# Interface substitutions in a nanobody designed against a DUF2147 domain-containing protein

The target is a DUF2147 domain-containing protein, with the sequence: MKLFAKTTLAVAGISLASMAFAADPLANTTWQTYDEGKPKGVVKITESNGVLTGKLISTVSEKGQKHVGMTIISGLKADGNGKYSGGKITDPEKNKTYKLTANLNGSNLDLKGHLGPFSRSQTWKKK

The starting nanobody, numbered sequentially rather than by an antibody scheme, is: EVQLVESGGRLVRTGGSLRLSCAASGRTSSNYAMGWFRQAPGKEREVVAAIFIRTGRTWHADFVKGRFTISRDNAKNTVYLQMNSLKPEDTAVYYCAAIDLSDDSSILTLYWGQGTQVTVSS

Predicted starting complex, target first:
């Protein structure tokens, strides 16, 4: 009989499931974006299978209303210690996509879009 | 504002070489770069190489290092992309761009040429 008792792997499986429930600090968060220092839009970030996605949920731009619901952050992954990489960010009005790194610092999300050797930074505020 | 005119794209065989040119005219800022981007059908436009105009420093994407070289003729305000050891996966429309490096917004300001087709046959 052997048991069976050797199915202690089921207990180990429970432990692994507990670790899999640890949500990333960015999961289910909402962020204020800015254009030239003025509030511009709001982005909702969600997590699925370790991948963070951001959708535009509102904007003050009349032209940008057709982009509400669009995914503007995709493929972003946590590197630990509030750092994120591996993702992309899209400006829907200009249809431009950049490689994305980010740093979560309290209620600030510091974003850096990369295009080869070029980069630009912006800071979003938690809502 | 700057105008960019690419030239030199054509059909070449695998292993061949090609030189692209981009002539720039019009108003330039004191701090900008010029670069080459490419876009294959169904794919996103990607940066291939860049040159920082003020310093002359160059940058090349890893997928072209050792094969492609960006350079500039200061006297003619022209940027070149020397493309060696061409592969079928280099087939794309190649775009010249001017990239404004002035201190500004969260988004780079880019000015584009019309593109030149490069086709690499197997």

All structures and effects on binding are computed from a model of the interface, and none is measured.

## CDR2 and its CDR3 neighbours

Once p.Phe52Tyr + p.Ser105Arg is in the binder, predicted affinity is lower, so the starting design remains the parent sequence, the best design so far. Its CDR2 residue Phe52 rests against target Pro117 and Phe118, while Ser105 in CDR3 grazes target Arg120. The variant cannot be placed reliably. A hydroxyl in a nonpolar contact or a positive charge near an arginine could be responsible.

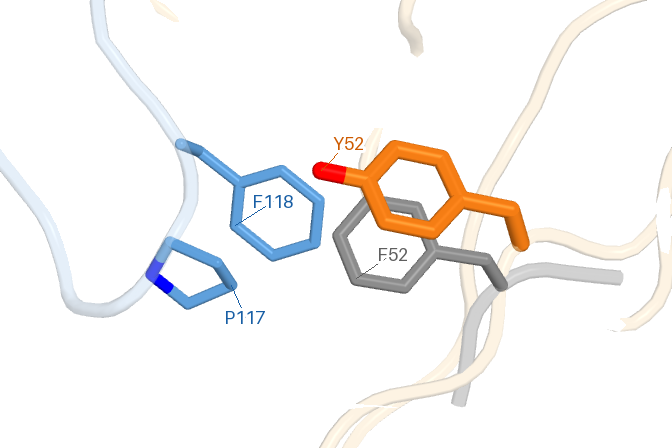
The p.Phe52Tyr substitution beside target Pro117 and Phe118, with the old side chain gray, the new one orange and target residues blue. Dashes in these pictures mark polar contacts in a single prediction; the text goes by what most predictions agree on, which may be fewer bonds.

Introduced into the parent sequence, p.Leu101Ser + p.Ile107Gln produces no net change in predicted binding and is not kept. In CDR3, Ser101 gives up the leucine's contact with target Phe118, whereas Gln107 replaces a loosely engaged isoleucine and hydrogen-bonds to target Asp91, Lys94 and Arg120. The effects may cancel, or both may be small.

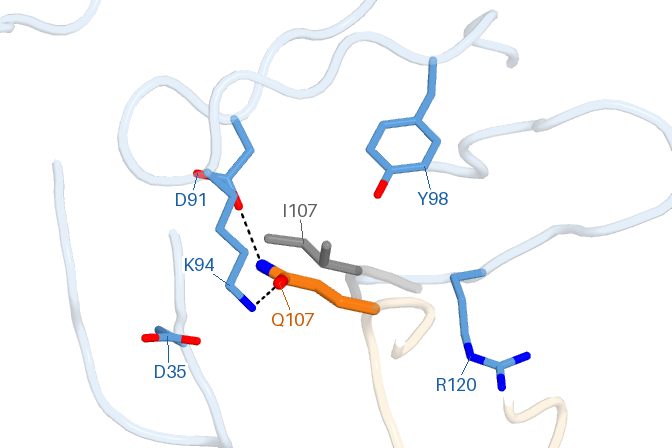
The p.Ile107Gln substitution among target Asp91, Lys94, Tyr98 and Arg120.

Under p.Phe52Gln + p.Leu110Phe, the modelled interface becomes weaker, with no dependable binding geometry. Glutamine removes the ring that meets target Pro117 and Phe118, and phenylalanine enlarges a CDR3 residue that only brushes target Leu115. This step cannot distinguish lost packing from added bulk.

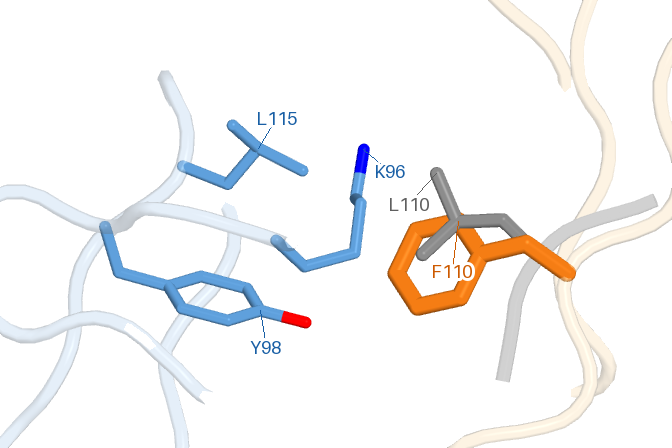
The p.Leu110Phe substitution, overlaid on the parent pose, near target Lys96, Tyr98 and Leu115.

Carrying p.Trp59Thr, the binder is predicted to bind far worse than the parent sequence. Trp59 in CDR2 covers target Gly116 and Pro117, and without it no convincing complex emerges. Threonine is probably too small to replace the broad indole surface against this loop.

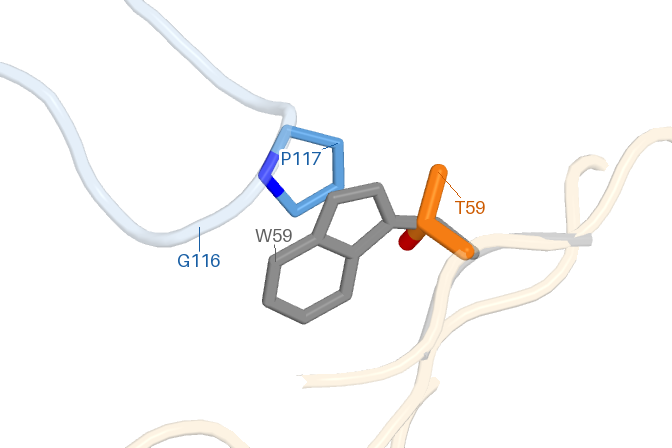
The p.Trp59Thr substitution, overlaid on the parent pose, beside target Gly116 and Pro117.

## Around target Phe118 and the adjoining strand

If the binder is altered by p.Ile99Tyr, it is expected to bind much less strongly. Ile99 in CDR3 is one of several residues gathered around target Phe118. The variant's orientation is uncertain, but a large phenolic ring plausibly overfills this space.

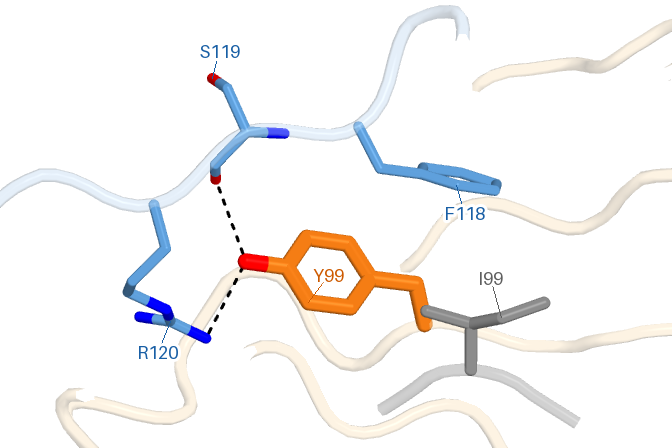
The p.Ile99Tyr substitution with target Phe118, Ser119 and Arg120.

The binder with p.Ala33Ile should, by prediction, bind less avidly than the parent sequence. Ala33 contacts the same target Phe118 from CDR1, and the variant has no well-defined placement. Although isoleucine is more hydrophobic, there may be room for little more than a methyl group.

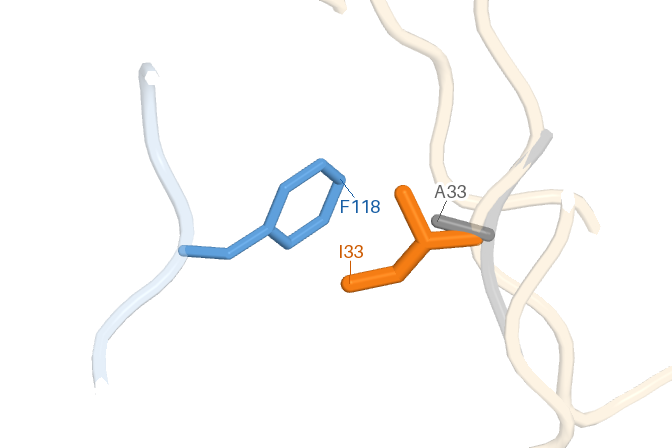
The p.Ala33Ile substitution, overlaid on the parent pose, against target Phe118.

Once p.Ser106Gly is in the sequence, computed affinity is essentially unchanged, and the parent sequence stands. Ser106 in CDR3 lies against target Gln122, whereas glycine only skims target Arg120, Ser121 and Gln122. The serine side chain appears to contribute little in this background.

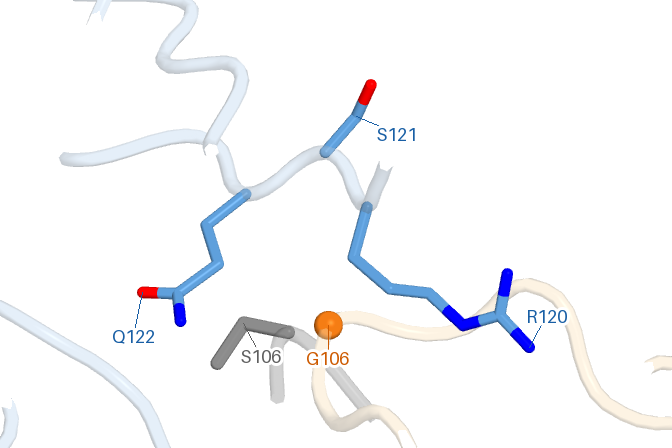
The p.Ser106Gly substitution alongside target Arg120, Ser121 and Gln122.

Introduced into the parent sequence, p.Ile107Lys + p.Leu108Gln produces a predicted loss in binding, and the new contacts cannot be assigned. Leu108 in CDR3 normally nestles among target Leu115, Phe118 and Arg120, where a polar amide may fit poorly. Lys107 could also be repelled by target Lys94 and Arg120.

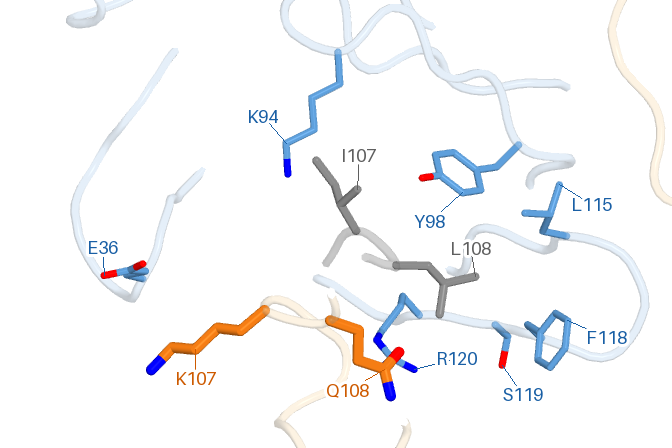
The p.Ile107Lys + p.Leu108Gln pair, overlaid on the parent pose, near target Lys94, Tyr98, Leu115, Phe118 and Arg120.

Under p.Phe52Tyr + p.Ile99His, the modelled interface becomes far weaker and loses its defined arrangement. Both substitutions add polarity at positions touching target Phe118. Neither is isolated, but the result agrees with a preference for nonpolar surroundings at that ring.

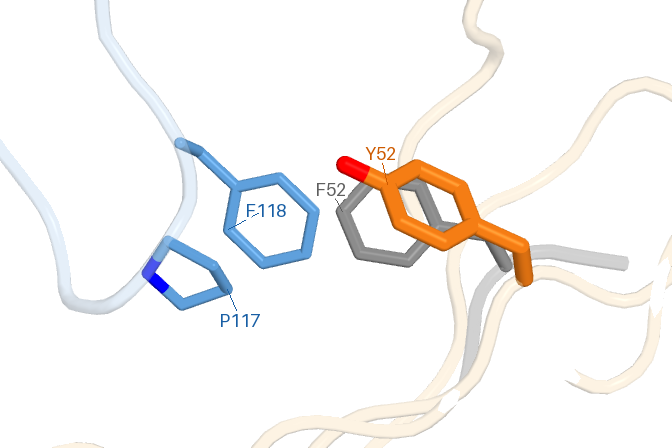
The p.Phe52Tyr substitution, overlaid on the parent pose, with target Pro117 and Phe118.

Carrying p.Leu101Val + p.Ser105Asp, the binder is predicted to bind like the parent sequence, which is retained. Valine preserves the contact with target Phe118. Asp105 makes only glancing contact with target Arg120 and Ser121, and forms no salt bridge despite its complementary charge.

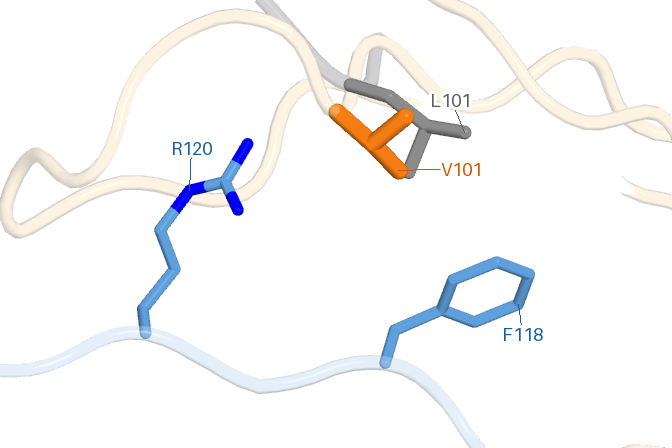
The p.Leu101Val substitution near target Phe118 and Arg120.

If the binder receives p.Ile99Leu, it is expected to bind less strongly. The isoleucine's contact with target Phe118 gives way to an unresolved complex. Because the two side chains share size and hydrophobicity, the position of the branch probably matters.

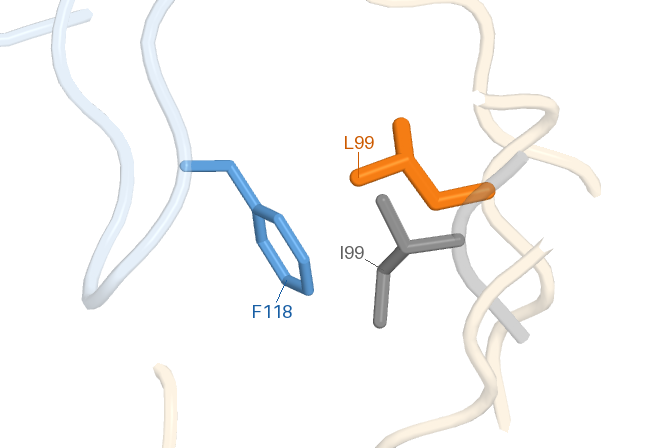
The p.Ile99Leu substitution beside target Phe118.

## CDR3 and the target surface from Ile89 to Tyr98

The binder with p.Ile107Tyr is predicted to bind far more avidly, and becomes the new parent sequence. Where isoleucine hardly reaches the target, tyrosine lies against target Ile89, Thr90, Asp91 and Tyr98 and hydrogen-bonds to Gln122. A ring with a polar tip seems well matched to this mixed surface. Elsewhere, binder Val47 meets target Gly116, binder Asp103 forms a salt bridge with target Arg120, and binder Ser106 hydrogen-bonds to the backbone of target Tyr34.

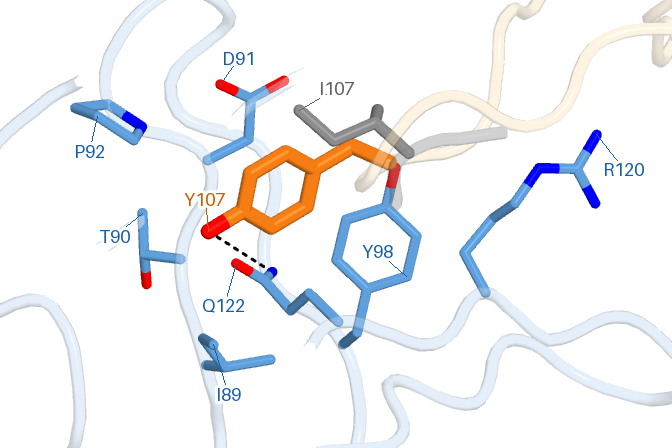
The p.Ile107Tyr substitution among target Ile89, Thr90, Asp91, Tyr98 and Gln122.

Once p.Ser102Arg + p.Leu110Phe is added, predicted affinity is far lower, and no trustworthy pose remains. In the parent's CDR3, Ser102 has no steady partner and Leu110 lightly touches target Tyr98 and Leu115, so the contacts do not explain the loss. Both steps containing Phe110 fare worse, although neither tests it alone.

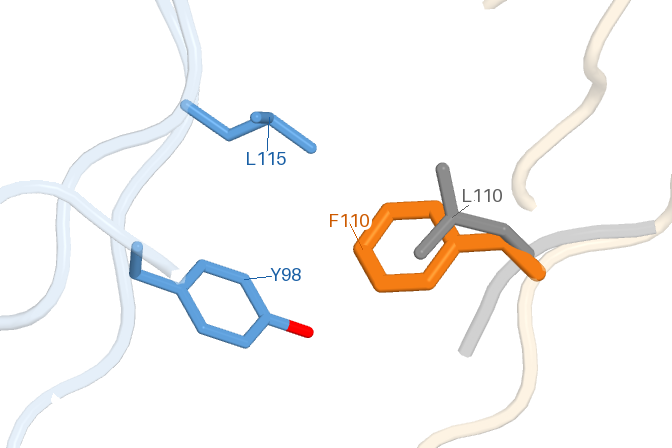
The p.Leu110Phe substitution, overlaid on the parent pose, beside target Tyr98 and Leu115.

Introduced into the parent sequence, p.Ser106Pro produces a loss in computed binding. Proline contacts target Ile89 and Gln122 but forfeits the serine's hydrogen bonds to target Tyr34 and Asp35. The salt bridge from binder Glu44 to target Lys88 also disappears, as does the contact of binder Val47 with target Gly116. The new packing apparently fails to repay these losses.

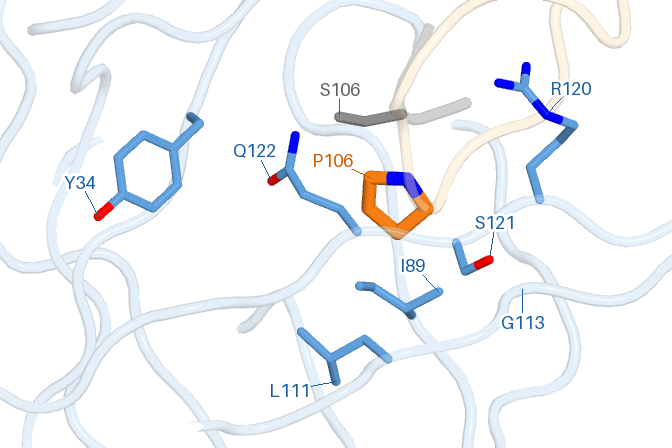
The p.Ser106Pro substitution with target Tyr34, Ile89 and Gln122.

Under p.Ser106Pro + p.Thr109Glu, the modelled interface becomes stronger, and both substitutions enter the parent sequence. Proline makes the same contacts as before, while Glu109, replacing a CDR3 threonine with no stable partner, forms a salt bridge with target Lys94. Binder Phe37, Val47 and Asp104 gain contacts with target Phe118, Pro117 and Gln122 respectively, although the Glu44 salt bridge and the packing on target Gly116 are lost. Comparison with the preceding step credits the glutamate, at least alongside proline.

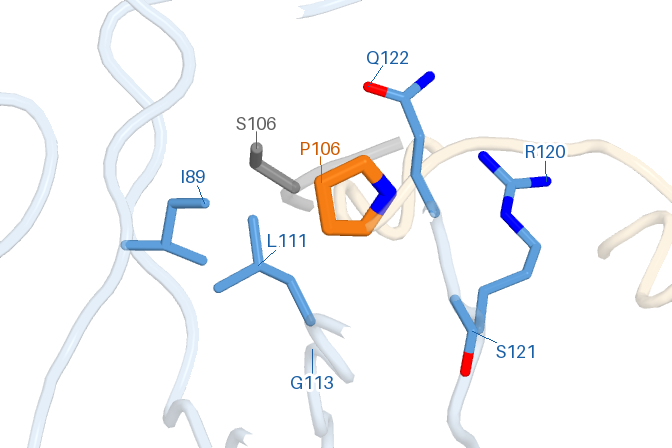
The p.Ser106Pro substitution near target Ile89, Leu111 and Gln122, with the earlier binder overlaid on the new pose.

Carrying p.Leu101Glu + p.Glu109His, the binder is predicted to bind far worse than the parent sequence. His109 holds target Lys94 by a hydrogen bond in place of the salt bridge, and Glu101, like the leucine it replaces, only grazes target Arg120. Losing the charge pair and placing an unpaired charge near the hydrophobic cluster may both contribute.

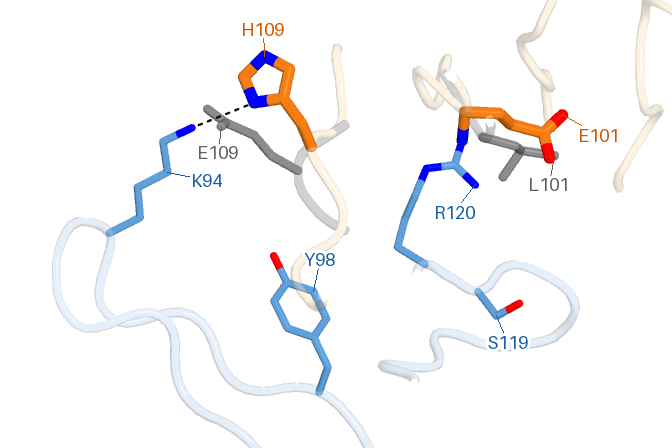
The p.Leu101Glu + p.Glu109His pair with target Lys94, Tyr98, Ser119 and Arg120.

## The interface as a whole

The best design carries p.Ser106Pro + p.Ile107Tyr + p.Thr109Glu and is predicted to bind far better than the starting nanobody, through a confidently modelled interface. Its sequence is: EVQLVESGGRLVRTGGSLRLSCAASGRTSSNYAMGWFRQAPGKEREVVAAIFIRTGRTWHADFVKGRFTISRDNAKNTVYLQMNSLKPEDTAVYYCAAIDLSDDSPYLELYWGQGTQVTVSS

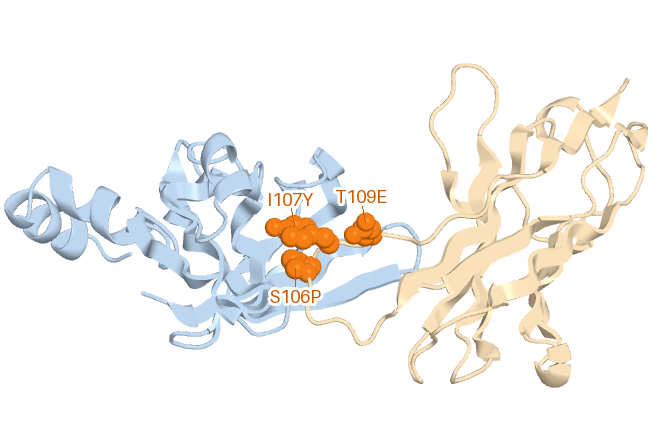
The whole final complex, with the target pale blue, the binder pale orange and the substituted side chains as orange spheres.

The predictions favor a closely fitted, nonpolar enclosure for the target segment from Leu115 to Phe118, supplied by binder Ala33, Phe37, Val47, Ala50, Phe52, Trp59, Ile99, Leu108 and Leu110. Single substitutions support a small residue at 33, a broad aromatic at 59 and isoleucine at 99. The case for keeping Phe52, Leu108 and Leu110 rests on their contacts and on paired changes.

Beside this core, they favor tyrosine at binder position 107, against target Ile89 and Tyr98, and an acidic side chain at 109, facing target Lys94. Binder Asp103 pairs with target Arg120, and CDR3 backbone hydrogen bonds follow that strand to Gln122. Pro106 is supported only together with Glu109. The changes to avoid are added bulk or polarity around target Phe118, a much smaller residue at binder position 59 and, more tentatively, new positive charges in CDR3.